Tuning a nanobody against a nuclear transport factor 2 family protein

The target is a nuclear transport factor 2 family protein from Actinomycetes, or possibly one domain of it: MSDNVVSRFFELGAKEDLDGAWECFADDGVWILPEGDGPGTTLNKQEIREHIEKMNELSHQITAQGLEGVFEKPVFLTGGEQAVVEWSLRKIGGDVIERGIDLFTLRDGKILVKDVFRKA

The starting nanobody, numbered sequentially along its chain, is: QVQLQESGGGLVQAGGSLRLSCAASGRTDDLLEMAWFRQTPGKEREFVAAIRWSKGTPLYADSVKGRLTISRGNAKNTVSLQMNVLKPDDTAVYYCAAKVFGGSGQLVYWGQGTQVTVSS

Here is the predicted structure of the unmutated complex.
């Protein structure tokens, strides 16, 4: 099990421990989507559980299309309260189709904010 | 590293059956998913079926649904593809693939492939 909550979140999700991935968020934690008007749609803790389920279902469909999602090792900012994870969607063994970053804000070993940015 | 060994391919008449098997060896502690893809000359590899290792949840391409069954095999880290009511269009090289958690992301390994030929 990974030593930091960001890596643990991705590991638990990949292993389909969806409740474990969900519990990586603080009770007042949020997931901000790259879609939506203004700063993006913000999901609260309850909505995050549904979103994790949908992302897991999407990962099956992505595999069926010969694609893969790749998440890079988190890079922690000074102070250790924020981390950046670079990600991409790509053809397996091939070209990158889409990429972006997740900016995490952490509190007491939990994810307070997962802010998702997609390269235009 | 993970090595994959396919077996069970061969020549079969239309309407017949074959059972493919794939064994994963090496660094398999974090095995996430195993899958079958197939390829005919001049085409890209096509998804056939996948099975999530955690719960044994299968996923099938529409073209094979109801005729092919993927399951975890009796031997450790083995997946099987039971192929029934085979059609000439099922003729292809069948490749086993495995997804393994690699610490910060997913790694995909491929077998060498096994030929399935369905004659009319």
């Amino acid at each position: 099990m990974s030593d930091n909550v960001v890596s643990r979140f991705f590991e638990l999700g990949a292993k389909e421990d969806l409740d474990g991935a969900w519990e990586c968020f603080a009770d007042d934690g949020v997931w901000i989507l790259p879609e939506g008007d203004g700063p993006g749609t913000t999901l609260n803790k309850q909505e995050i559980r549904e979103h994790i389920e949908k992302m897991n279902e999407l990962s099956h469909q992505i595999t069926a299309q010969g694609l893969e999602g790749v998440f890079e090792k988190p890079v922690f900012l000074t102070g250790g309260e924020q981390a950046v994870v670079e990600w991409s969607l790509r053809k397996i063994g091939g070209d990158v189709i889409e990429r972006g970053i997740d900016l995490f804000t952490l509190r007491d070993g939990k994810i307070l904010v997962k802010d998702v940015f997609r390269k235009a | 590293q993970v090595q994959l060994q396919e077996s069970g391919g061969g020549l079969v008449q239309a309407g017949g059956s074959l059972r493919l098997s794939c064994a994963a060896s090496g660094r398999t502690d974090d095995l996430l998913e195993m899958a079958w893809f197939r390829q005919t000359p001049g085409k890209e590899r096509e998804f056939v079926a996948a099975i999530r290792w955690s719960k044994g949840t299968p996923l099938y391409a529409d073209s094979v649904k109801g005729r092919l069954t993927i399951s975890r095999g009796n031997a450790k880290n083995t997946v099987s593809l039971q192929m029934n009511v085979l059609k000439p269009d099922d003729t292809a090289v069948y490749y086993c693939a495995a997804k393994v958690f690699g610490g910060s992301g997913q790694l995909v390994y491929w077998g060498q492939g096994t030929q399935v030929t369905v004659s009319s």

Every structure and binding effect described here is a computational prediction, and none has been measured in the lab.

What does K55T do in the nanobody's CDR2, where Lys55 only grazes the target's Glu16? The mutant ranks worse than the starting design, which remains the current lead. It cannot be placed on the target with confidence, and so faint an original contact does little to explain why.

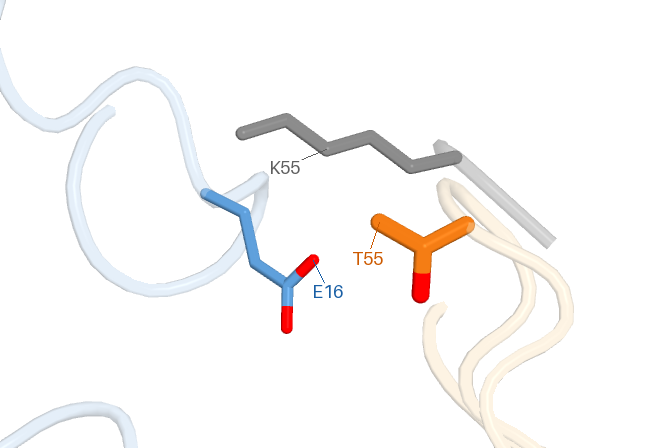
The K55T swap beside the target's Glu16, with the old side chain in gray, the new one in orange and target residues in blue. Here and below, any dashes link polar atoms that lie close in one sampled model; some don't hold up in repeat predictions, and the text doesn't count them.

How about V108N, in CDR3, where the valine brushes the target's Glu68 and Ile92? Predicted affinity rises, and this mutant becomes the current lead. Asn108 makes a hydrogen bond to Glu68. An amide can donate to a carboxylate where valine offers only carbon, which probably accounts for the gain.

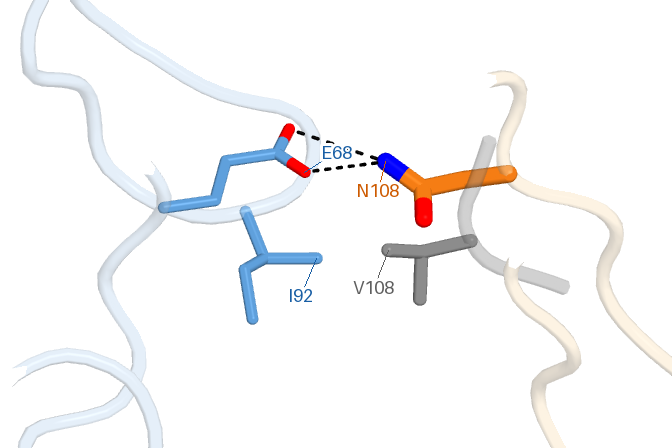
The V108N swap with the target's Glu68 and Ile92.

Phe101, also in CDR3, rests against Glu11 on a target helix. What happens with F101L? The mutant is expected to be a weaker binder. Leucine touches the target's Glu11 and Lys15, but the nanobody's Asp30 stops packing against Lys15, and its Lys99 loses a salt bridge to the target's Glu68. A broad, flat ring may seat the loop better than a smaller, branched side chain.

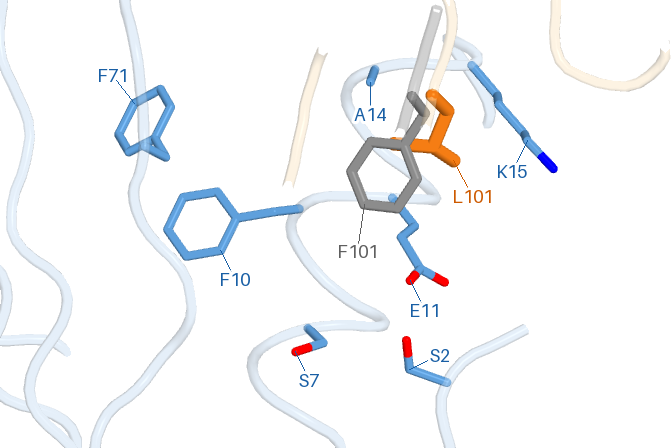
The F101L swap among the target's Ser2, Ser7, Phe10, Glu11, Ala14, Lys15 and Phe71.

Further along CDR3, Gly105 lies lightly against the target's Phe71. Where does G105F leave the design? It ranks far worse. The new ring hardly engages Phe71, while the Lys99 salt bridge disappears, as does a contact between the nanobody's Phe47 and the target's Gly66. The likely trouble is that so large a group disturbs the fit without finding a surface of its own.

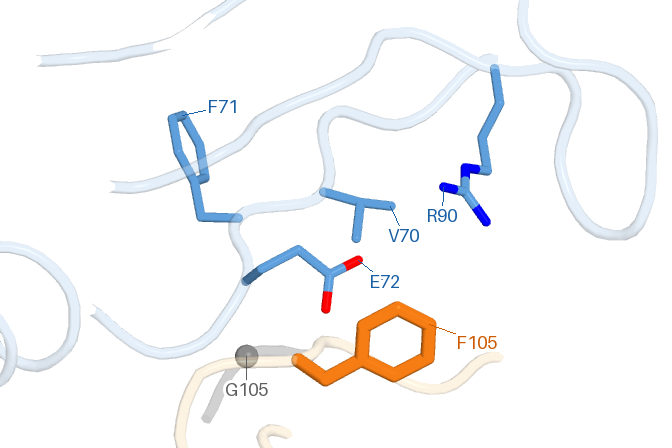
The G105F swap near the target's Val70, Phe71, Glu72 and Arg90.

What if T57A, L59I and F101V come together? In CDR2, Thr57 skims the target's His60 and Leu59 leans on His60 and Thr63, while Phe101 meets Glu11. Predicted affinity falls sharply. Ala57 has no lasting contact, Ile59 keeps only His60, and Val101 just reaches the target's Lys15. The nanobody shifts, gaining some contacts elsewhere but losing the salt bridge from its Asp30 to Lys15. Lost packing is a plausible cause, though no single swap can be blamed.

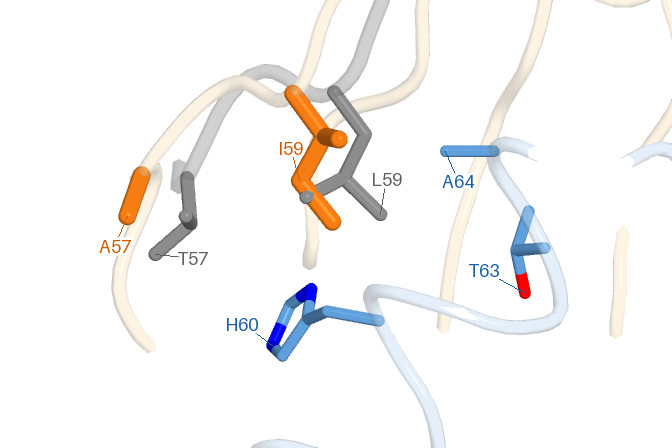
The L59I and T57A swaps with the target's His60, Thr63 and Ala64.

How do R52H, L59V and G105F fare as a set? Arg52 in CDR2 forms a salt bridge with the target's Glu16, hydrogen bonds to Ser59 and Thr63, and lies against His60. Leu59 touches His60 and Thr63, and Gly105 grazes Phe71. This mutant ranks far worse, and no reliable binding position emerges. Histidine probably cannot span arginine's network, but G105F was already costly alone, so the shares are unclear.

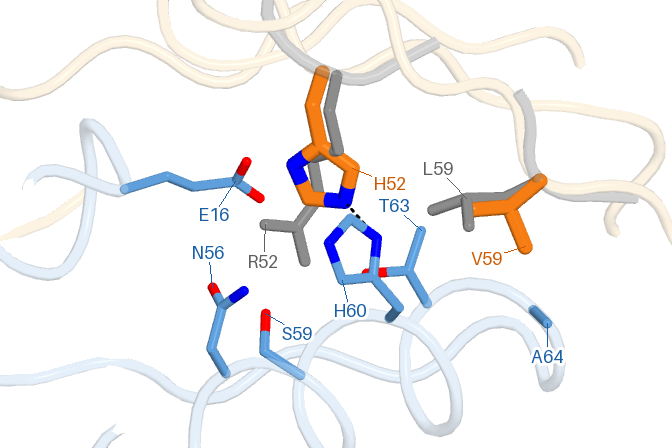
The R52H and L59V swaps with the target's Glu16, Asn56, Ser59, His60, Thr63 and Ala64.

And R52Y by itself, at that same meeting point of the target's Glu16, Ser59, His60 and Thr63? The mutant is expected to be a much weaker binder, and its placement is again uncertain. Tyrosine is large and can hydrogen bond, but its rigid ring and neutral hydroxyl seem a poor substitute for a flexible, positive side chain with several donors.

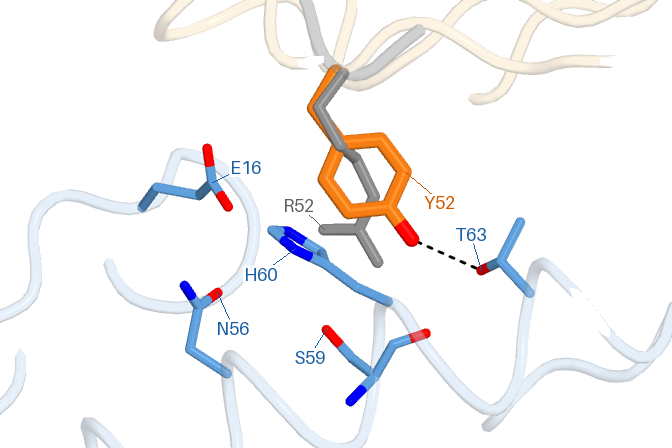
The R52Y swap with the target's Glu16, Asn56, Ser59, His60 and Thr63.

Nearby in CDR2, Ala50 makes glancing contact with the target's Thr63. What comes of A50L? Predicted affinity drops steeply. Leucine does press against Thr63, but the nanobody's Phe47 and Leu59 both lose that residue, and Phe47 also loses the target's Gly66. The larger side chain appears to wedge its neighbors away, so one new contact comes at a high price.

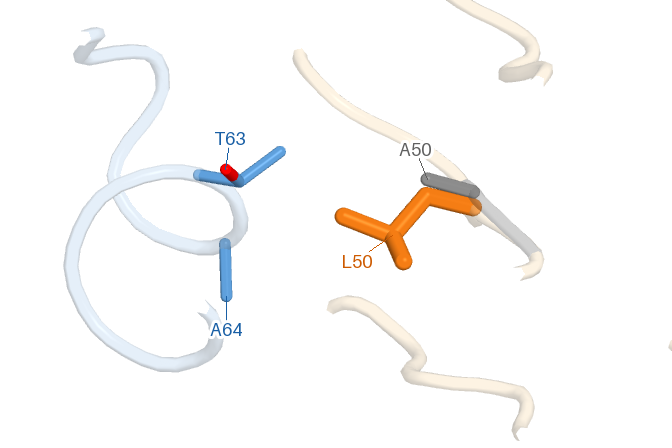
The A50L swap with the target's Thr63 and Ala64.

What does F101W do where the phenylalanine rests on the target's Glu11? This mutant ranks far better and takes over as the current lead, carrying V108N with it. Trp101 spreads across the target's Phe10, Glu11 and Ala14, and the backbone of the nanobody's Gly103 gains a hydrogen bond to the target's Ser2. Set beside the leucine result, this suggests that the helix face rewards a wide aromatic surface.

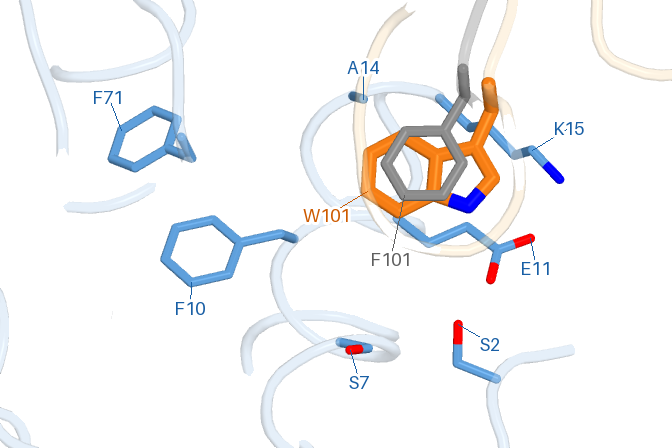
The F101W swap among the target's Ser2, Ser7, Phe10, Glu11, Ala14, Lys15 and Phe71.

How does K55T play out in this background, where Lys55 has no persistent contact with the target? Predicted affinity falls a long way. Thr55 brushes the target's Glu16, while the nanobody's Ser54 stops packing against Glu16 and Arg52 loses its hydrogen bond to the target's Thr63. Lysine may help indirectly, by shaping CDR2 or keeping positive charge near Glu16, which would fit both tests of this swap.

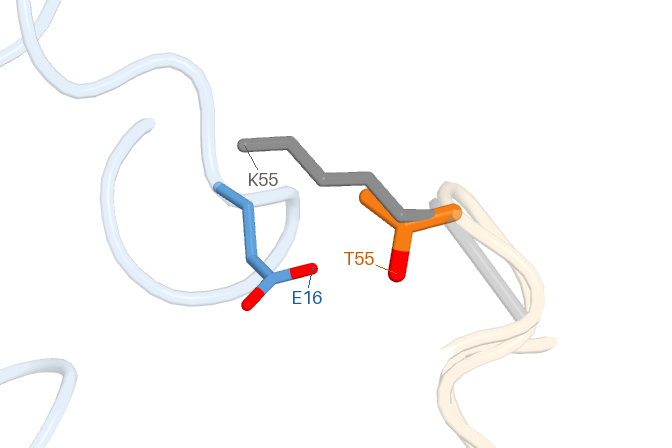
The K55T swap beside the target's Glu16.

Asp30 in CDR1 forms a salt bridge with the target's Lys15 but sits near the like-charged Glu11. What if D30W is combined with T57A and L59H, at the CDR2 positions that touch the target's His60 and, for Leu59, Thr63? The mutant ranks far worse, with no dependable fit on the target. It gives up both a charge pair and leucine's nonpolar surface, and the effects cannot be separated.

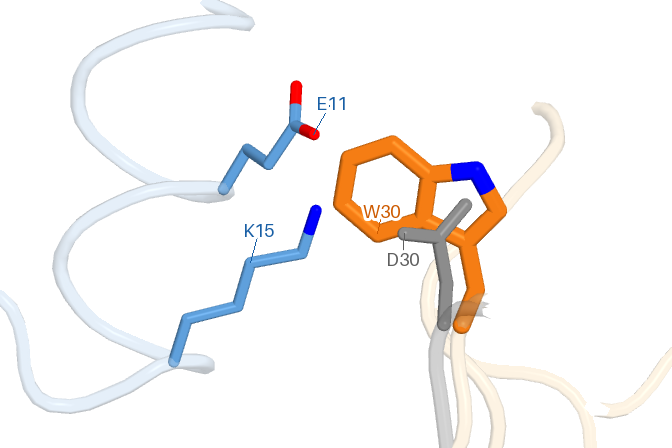
The D30W swap, laid onto the earlier design's pose, with the target's Glu11 and Lys15.

Lys99 in CDR3 forms a salt bridge with the target's Glu68. What is the effect of K99H? A weaker binder is expected. His99 makes no steady contact, and the hydrogen bonds from the nanobody's Asn108 to Glu68 and from Arg52 to the target's His60 also go. Being shorter and mostly neutral, histidine probably lacks both the reach and the charge for the job.

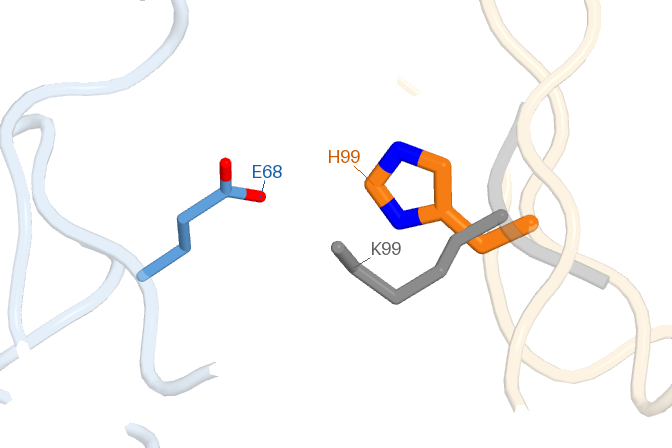
The K99H swap with the target's Glu68.

What about G103D, at the CDR3 glycine whose backbone bonds to the target's Ser2? Predicted affinity is about the same, and the swap is not kept. Asp103 has no regular partner on the target, and Arg52's hydrogen bond to the target's His60 drops out. Neither that bond nor the one to Ser2 seems to carry much weight.

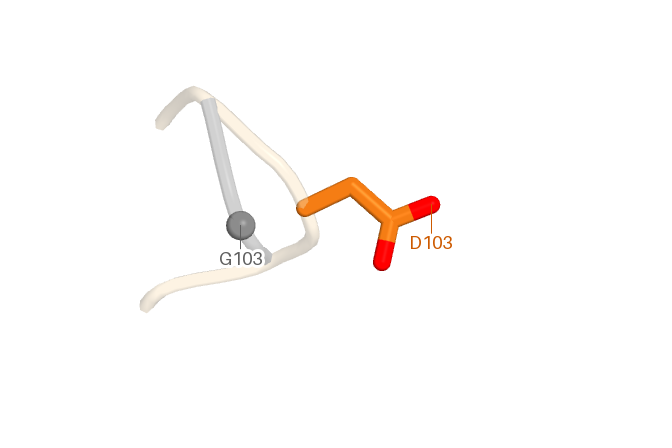
The G103D swap, with no target residue close enough to be drawn.

How does the trio of D30N, S104G and G105V do? Asp30 pairs with the target's Lys15 near Glu11, Ser104 lies against the target's Lys73, and Gly105 now has no stable contact. The mutant ranks better and becomes the current lead, with all three swaps carried forward. Asn30 holds Lys15 through a hydrogen bond and packing, without a negative charge beside Glu11. Gly104 only skims Lys73, and Val105 takes over that contact. Relief of repulsion may help, as may a compact side chain at 105 where phenylalanine fared badly, but no swap here is isolated.

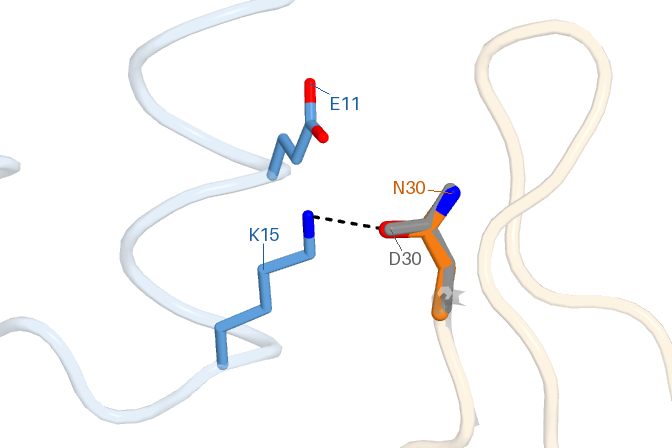
The D30N swap with the target's Glu11 and Lys15.

What happens with R52G, at the arginine that engages the target's Glu16, Ser59, His60 and Thr63? The mutant is expected to be a far weaker binder. Glycine keeps none of those contacts, and the losses spread to the nanobody's Ser54, Phe47 and Lys99, which let go of the target's Glu16, Gly66 and Glu68 respectively. Arg52 appears to steady the wider interface as well as its own patch.

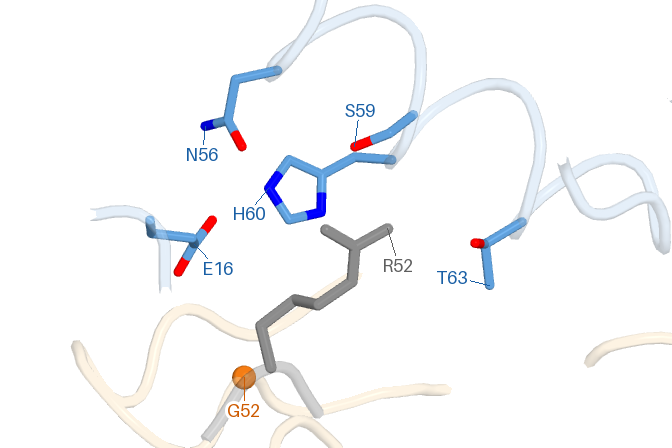
The R52G swap with the target's Glu16, Asn56, Ser59, His60 and Thr63.

And K99E, at the lysine paired with the target's Glu68? It ranks far worse. Glu99 finds no lasting partner, and Arg52 trades its hydrogen bonds to the target's Thr63 and Ser59 backbone for one to Asn56. Replacing attraction with repulsion probably explains why this costs more than histidine did.

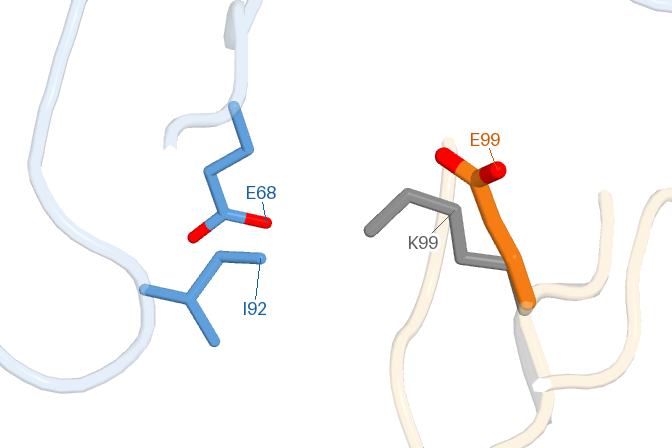
The K99E swap with the target's Glu68 and Ile92.

The best design overall carries D30N, F101W, S104G, G105V and V108N. It ranks far better than the start, and its interface is predicted with confidence: QVQLQESGGGLVQAGGSLRLSCAASGRTDNLLEMAWFRQTPGKEREFVAAIRWSKGTPLYADSVKGRLTISRGNAKNTVSLQMNVLKPDDTAVYYCAAKVWGGGVQLNYWGQGTQVTVSS

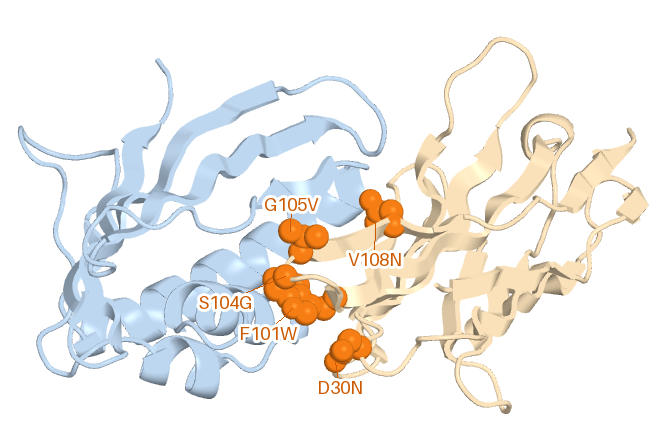
The whole final complex, with the target in pale blue, the nanobody in pale orange and the side chains that differ from the start as orange spheres.

For this target, the predictions favor long, positive side chains facing its acidic residues: the nanobody's Arg52 at Glu16 and the neighboring helix, and Lys99 at Glu68, supported by a hydrogen bond donor at 108. They also favor a large aromatic at 101, covering the target's Phe10, Glu11 and Ala14. Asparagine at 30, glycine at 104 and valine at 105 are supported only as a group. Around these, the nanobody's Leu32, Phe47 and Leu59 supply nonpolar contact with the target's helices, its Phe37 and Trp110 meet the target's Ile92, and its Glu44 pairs with the target's Lys91, although none of them was changed alone.

The predictions argue against replacing Arg52, removing or reversing the charge at 99, shrinking 101, or trading Lys55 for threonine. They also discourage leucine at 50 and phenylalanine at 105, where added bulk seems to cost neighboring residues more contact than it gains.